# Designing a minibinder against a gecko C-type lectin

The target is C-type lectin domain family 2 member D-like from Gekko japonicus.

Target sequence (possibly one domain of the protein): MPAAPSPPDTISGSSDTGPCPQVWIRNGGRCYFFSSAEKTWDASQTNCSTQGGFLVAMDTPEERDFVFGSQPPTYFWLDACKEDVGKPWKRADGSLFNNTFPIVGEGLCAYMNERTPSSTWCDSNRQWICTKPEDSF

Starting binder: QEEKHSLAYMKRQALKNIANYTERFAENRAEVLERYLSGEGTLEQAIARMDKLERQFSFLMRRNLKRLQ

Here is the predicted structure of the unmutated complex.
Amino acid sequence: MPAAPSPPDTISGSSDTGPCPQVWIRNGGRCYFFSSAEKTWDASQTNCSTQGGFLVAMDTPEERDFVFGSQPPTYFWLDACKEDVGKPWKRADGSLFNNTFPIVGEGLCAYMNERTPSSTWCDSNRQWICTKPEDSF
Amino acid sequence: QEEKHSLAYMKRQALKNIANYTERFAENRAEVLERYLSGEGTLEQAIARMDKLERQFSFLMRRNLKRLQ
Repeated sequence: MPAAPSPPDTISGSSDTGPCPQVWIRNGGRCYFFSSAEKTWDASQTNCSTQGGFLVAMDTPEERDFVFGSQPPTYFWLDACKEDVGKPWKRADGSLFNNTFPIVGEGLCAYMNERTPSSTWCDSNRQWICTKPEDSF
Repeated sequence: QEEKHSLAYMKRQALKNIANYTERFAENRAEVLERYLSGEGTLEQAIARMDKLERQFSFLMRRNLKRLQ
């Protein structure tokens, strides 16, 4: 008979100390933080960076399945921006964004519009999702 | 009001971003050092994190500085 467990013996000693910080959600070797607030792209990126992570890129099917299965915000920022019109999409660290999907629109910052990768004004306010590898500093 | 996203408005947003990145970069570097000195992580992890902060700062700062031109 599996024990009706009881509560974890210690809340702090449970998976909270595991591979991801408190309130972050573990999936597939990574940790994810779903914001409840809205910020500009730049402020959202800074929030993730302060926590040791990045905005989500959504560039693998496993990540997309996880995020969309987690009741995400209707709109959330992605780790992709342009330096100017006609330039390639880049991540916040300046590396090329690996476009596994087209990003529609004429904006310079990318966000997920429900399930459609889209672009808009970088000073718009949207929710965001941070991610980082589990057990990372 | 079409003034939102006017050239002047967008330059003001770039200035706000520049100030924010300058302040947050300094704070984030200090925090990484403090966590390492308190016994968190390895030296290699702390250095890798600082390198990442520097790359992000350089790229995002350049992006916003170009908006002022």

All structures and changes in binding here are computed predictions, unconfirmed by experiment.

## 1. R24→V and E40→G

With R24→V and E40→G, predicted binding is about the same, so the starting design remains the parent. Binder V24 keeps arginine's packing against target T46 and trades a hydrogen bond to target T50 for contact with nearby S49. Binder position 40 only grazes target F137 either way. Other contacts come and go, perhaps cancelling out.

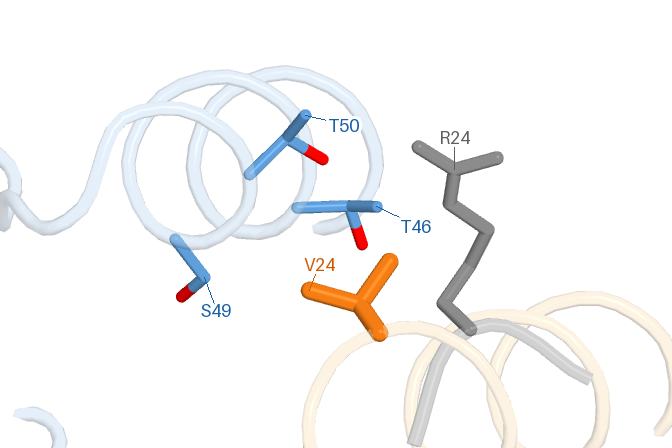
R24→V beside target T46, S49 and T50, with the old side chain gray, the new one orange and target residues blue. Here and below, any dashes link polar atoms that lie close in one sampled model; some don't hold up in repeat predictions, and the text doesn't count them.

## 2. Y36→R and F59→V

The Y36→R, F59→V mutant is expected to be a much weaker binder and is dropped. In the parent, Y36 hardly reaches the target, whereas F59 lies against target C81, E83, K90 and A92 through G94. Valine is probably too small to cover that patch, but the mutant cannot be placed reliably and neither substitution is tested alone.

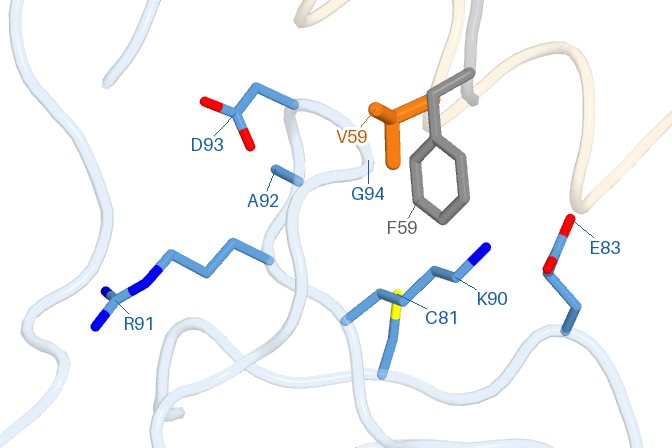
F59→V overlaid on the parent's pose, among target C81, E83 and K90 through G94.

## 3. E31→R and R63→Q

Combining E31→R with R63→Q is predicted to impair binding severely, and the parent stays. Binder E31 only brushes target T50, but binder R63 forms a salt bridge with target D42 and hydrogen bonds to the target backbone at K82 and L108. Shorter, uncharged glutamine plausibly cannot do both jobs, though there is no dependable mutant complex to check.

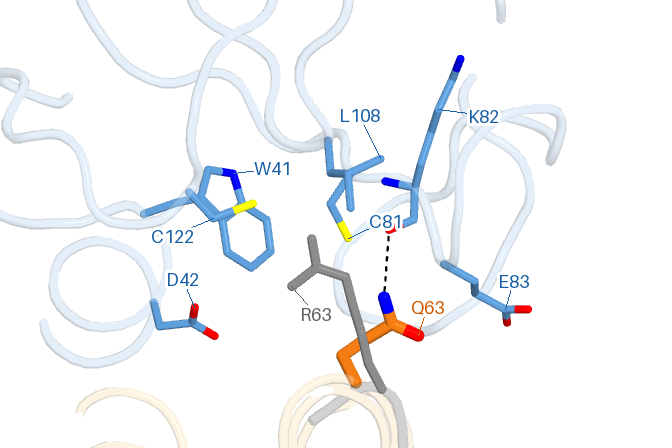
R63→Q near target D42, C81, K82, E83 and L108.

## 4. N17→S and R35→A

N17→S with R35→A comes out far behind in the prediction and is discarded. The parent's N17 hydrogen bonds to target D42, and its R35 rests on target F137. Shortening either side chain could remove its contact, but the mutant's placement is too uncertain to say which matters.

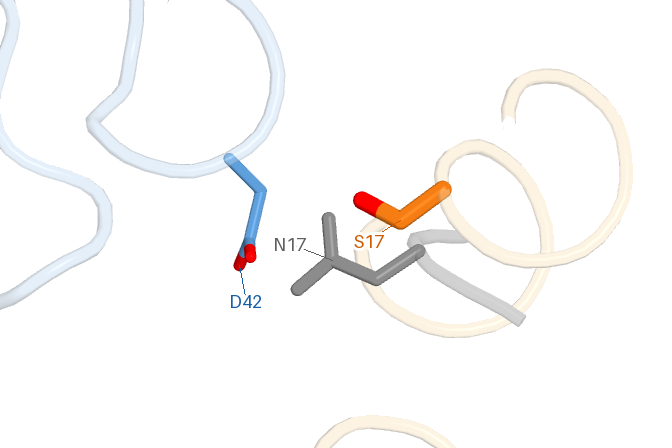
N17→S next to target D42.

## 5. H5→R

H5→R leaves the modelled interaction about as strong as before and is not kept. Arginine preserves packing on target W121 and turns a hydrogen bond with target D123 into a salt bridge, while binder E2 picks up target T120 and R126. The added contacts bring no clear benefit, possibly because water competes for these polar groups.

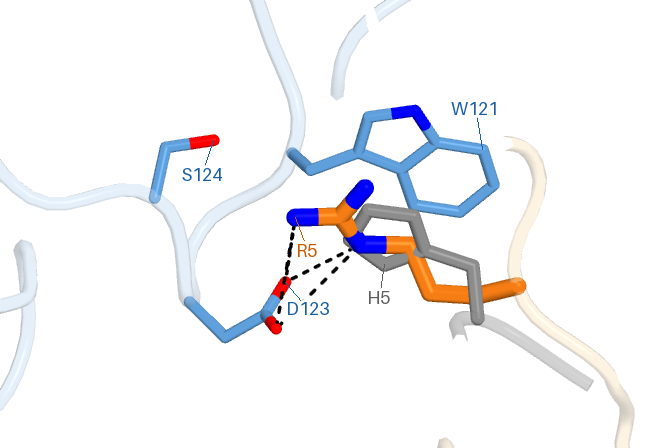
H5→R beside target W121, D123 and S124.

## 6. R35→K and A46→L

Together, R35→K and A46→L are predicted to improve binding, and this mutant becomes the parent. Both binder positions touch target F137 before and after. Leucine may bury more of the aromatic ring than alanine, while lysine retains an aliphatic stem like arginine's, but their contributions cannot be separated.

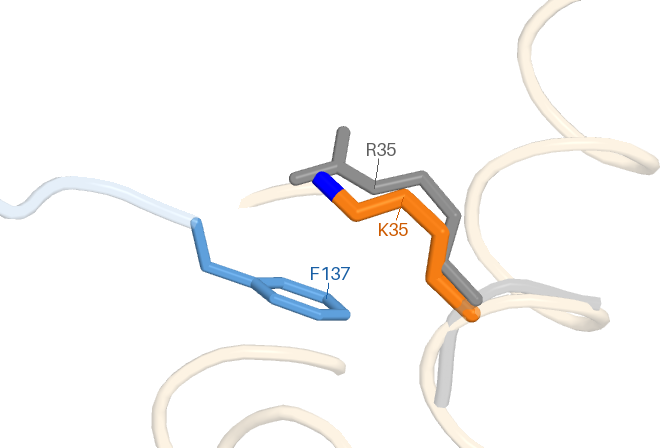
R35→K alongside target F137.

## 7. L46→V

L46→V comes out level in the prediction, so the parent keeps leucine. Valine still contacts target F137, suggesting that a smaller hydrophobic side chain is enough here.

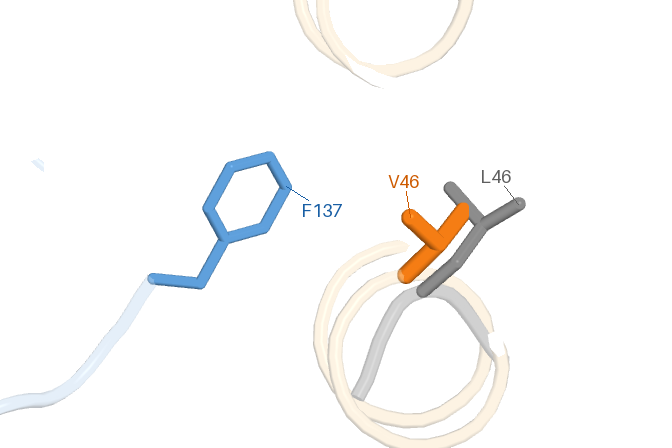
L46→V next to target F137.

## 8. Q13→L and G41→V

The pair Q13→L and G41→V makes little difference to expected binding and is not carried forward. Glancing contacts become closer packing, binder L13 on target D123 and binder V41 on target F137. A charged aspartate is a poor partner for leucine, which may limit the return.

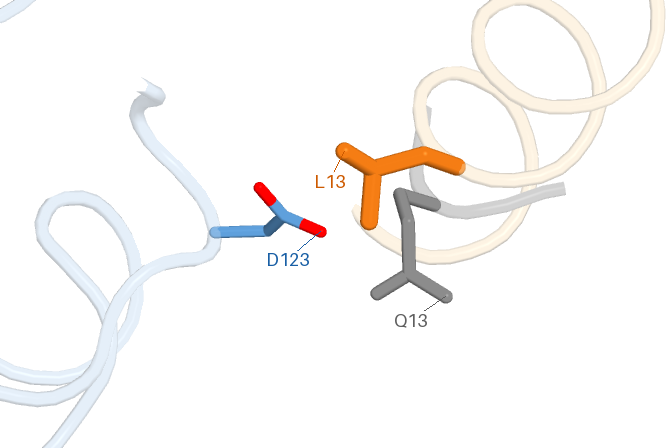
Q13→L beside target D123.

## 9. F25→M and L60→V

With F25→M and L60→V, the modelled interaction gets much weaker, and both are dropped. The parent's F25 only skims target S49, while its L60 sits against target W41 and A92. Valine has less reach and suits a helix less well, making it the likelier cause, though the mutant has no reliable pose to support this.

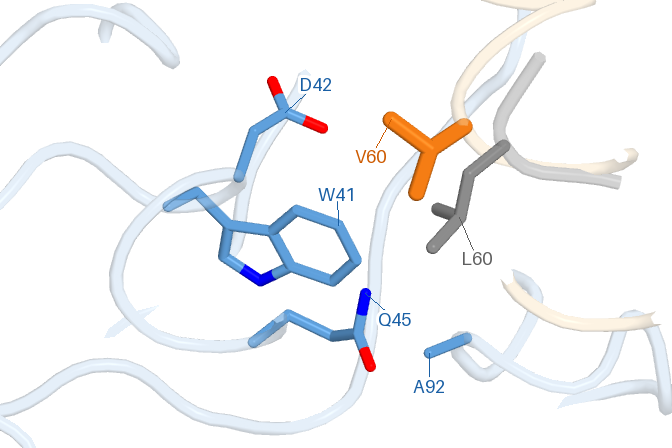
L60→V among target W41, D42, Q45 and A92.

## 10. Y36→E

The Y36→E mutant is expected to be a weaker binder, so tyrosine stays. Its slight contact with target F137 disappears, and binder V32 loses its packing on the same ring. Tyrosine may support a nonpolar cluster that a carboxylate disrupts, so even a marginal contact deserves care.

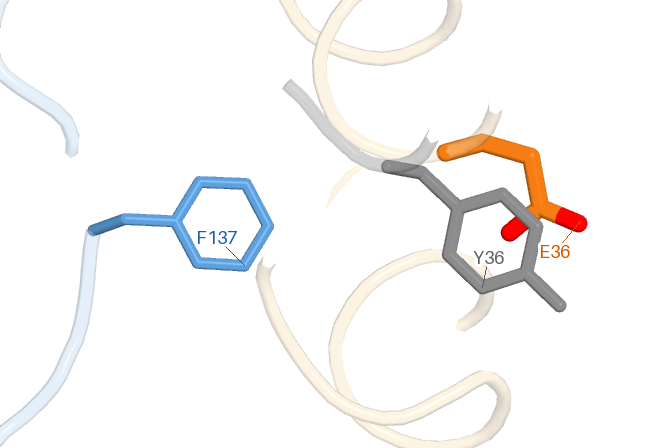
Y36→E near target F137.

## 11. K52→L

K52→L comes out ahead in the prediction and joins the parent. Both side chains lie on target F54, but leucine probably suits the ring better because it brings no charge to desolvate. Binder Q45 and R49 also gain hydrogen bonds to the target backbone at D135 and T50, respectively, although binder K66 loses its salt bridge with target E83.

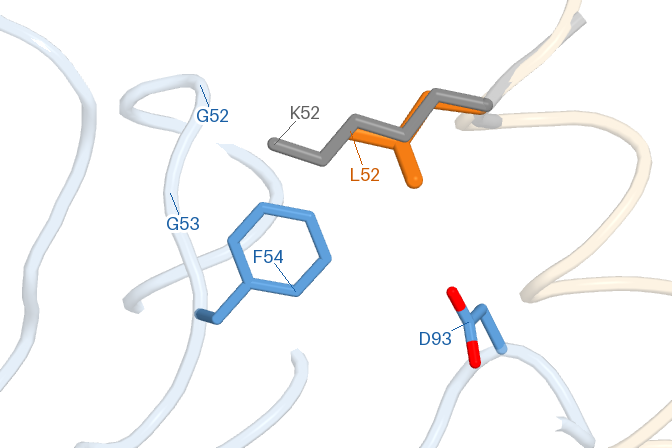
K52→L beside target G52, G53, F54 and D93.

## 12. Q56→K

Predicted binding hardly moves with Q56→K, and the parent is retained. Lysine keeps the contacts with target S49 and D93, adds hydrogen bonds to target Q45 and the G53 backbone, and reaches target F54 and A92. Meanwhile the binder's own Q45 loses its bond to target D135, which may offset those gains.

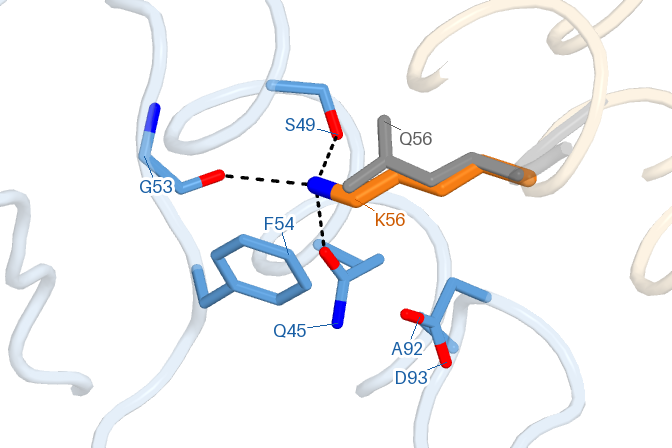
Q56→K among target Q45, S49, G53, F54, A92 and D93.

## 13. H5→R and Q56→K

Pairing H5→R with Q56→K gives a predicted tie, so neither is adopted. Binder R5 gains a salt bridge to target D123 and a hydrogen bond to target S124, and binder K56 again broadens its contacts. However, the binder lets go of target D135 and G52 at its Q45 and R49, so the interface may be rearranging more than improving.

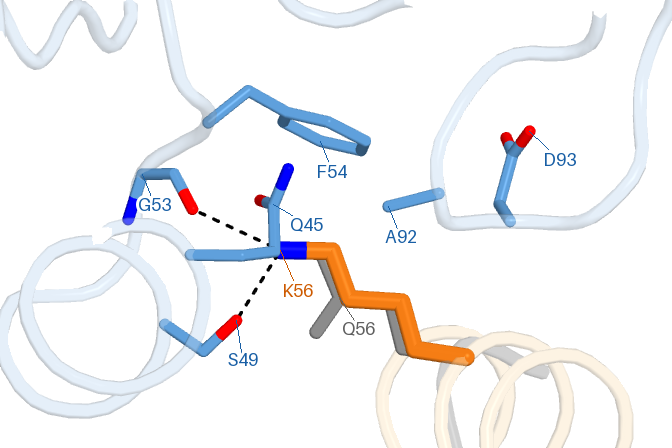
Q56→K in the double mutant, with target S49, G53, F54, A92 and D93.

## 14. K35→L and L46→I

K35→L plus L46→I is predicted to impair binding greatly and is rejected. Both parent residues contact target F137, and the mutant has no trustworthy bound arrangement. Since binder position 46 tolerates valine, which branches like isoleucine, suspicion leans toward losing lysine, but the contacts do not explain the result.

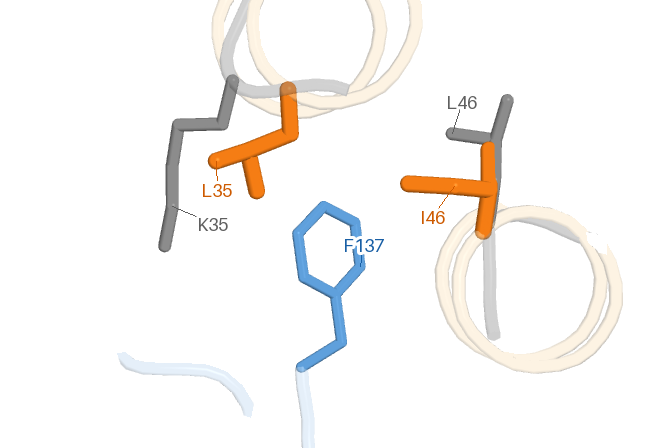
K35→L and L46→I overlaid on the parent's pose beside target F137.

## 15. M10→L and R49→L

The mutant carrying M10→L and R49→L falls far behind in the prediction, leaving the parent in place. Binder L49 still meets target F137, but its side chain cannot replace arginine's hydrogen bonds to the target backbone at S49, T50 and F137. Binder position 10 also nearly loses target W121, and binder N17 loses its bond to target D42. Either substitution could be responsible.

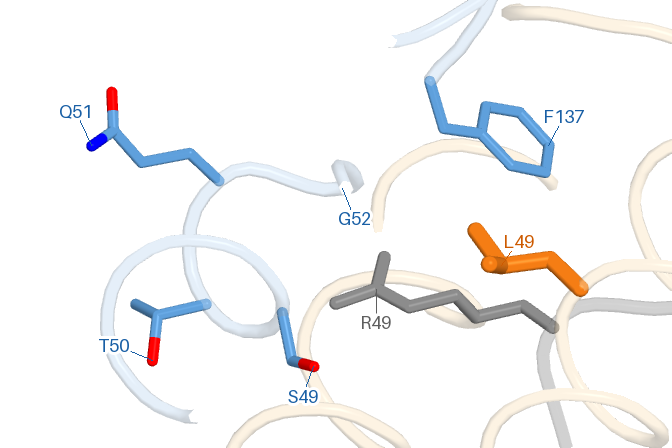
R49→L near target S49 through G52 and F137.

## 16. H5→Q and R67→E

After H5→Q and R67→E, the modelled interaction gets far weaker, so neither is kept. Binder position 5 gives up target W121 and D123, and position 67 loses its hydrogen bonds to the target backbone at K82 and E83. Glutamate cannot donate such bonds and may be repelled by this acidic patch, though losing histidine could matter too.

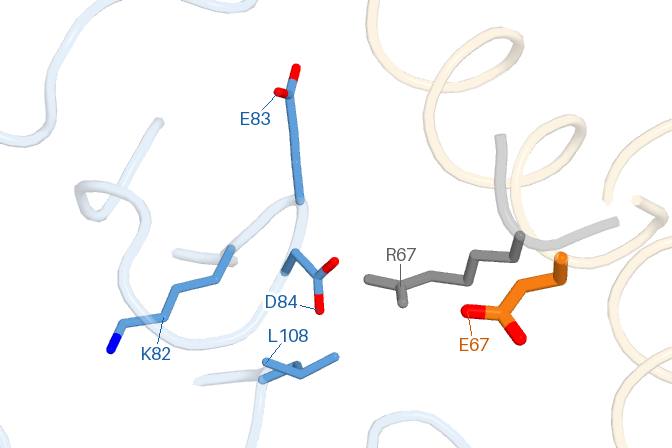
R67→E beside target K82, E83, D84 and L108.

## 17. H5→R and R24→A

The H5→R, R24→A mutant is expected to be a stronger binder and replaces the parent. Binder R5 keeps target W121 and forms the salt bridge with target D123, while binder A24 largely withdraws from target T46. Binder E2, Q13 and Y36 gain contacts with target T120, D123 and F137, respectively. H5→R is neutral in earlier mutants, so trimming R24 may help, or the pair may cooperate; R24→A is never tested alone.

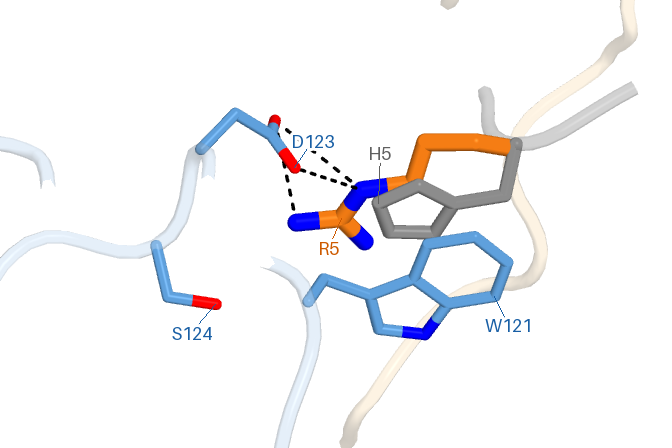
H5→R with target W121, D123 and S124.

## The best design and what the predictions favor

Mutant 17 is the best overall, carrying H5→R, R24→A, R35→K, A46→L and K52→L. It comes out far ahead of the start in the prediction, with a confidently modelled interface.

Final binder: QEEKRSLAYMKRQALKNIANYTEAFAENRAEVLEKYLSGEGTLEQLIARMDLLERQFSFLMRRNLKRLQ

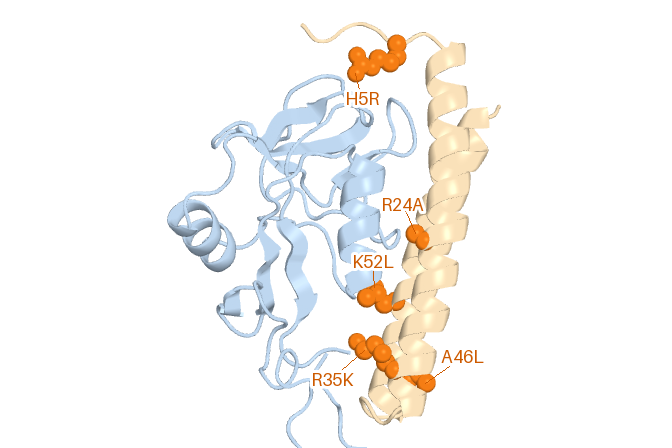
The final complex, with the target pale blue, the binder pale orange and side chains that differ from the start as orange spheres.

The predictions favor nonpolar cover for the target's aromatic residues: binder L52 on target F54, binder L60 on target W41, and leucine or valine at binder position 46 on target F137, supported by binder V32, K35 and Y36. A large aromatic at binder position 59 appears to suit the patch around target A92.

They also favor long hydrogen bond donors facing the target backbone, notably binder R49, R63 and R67. The target's D42 is served by binder N17, and its W121 and D123 by histidine or arginine at binder position 5. Much of this is inferred from paired substitutions.

The modelled results argue against shrinking binder F59 or L60, replacing those backbone-binding arginines, or putting an acid at position 36 or 67. Extra contacts or hydrophobicity alone are no guarantee: the clearest predicted gain comes from replacing a charged side chain with leucine where it already lies against an aromatic ring.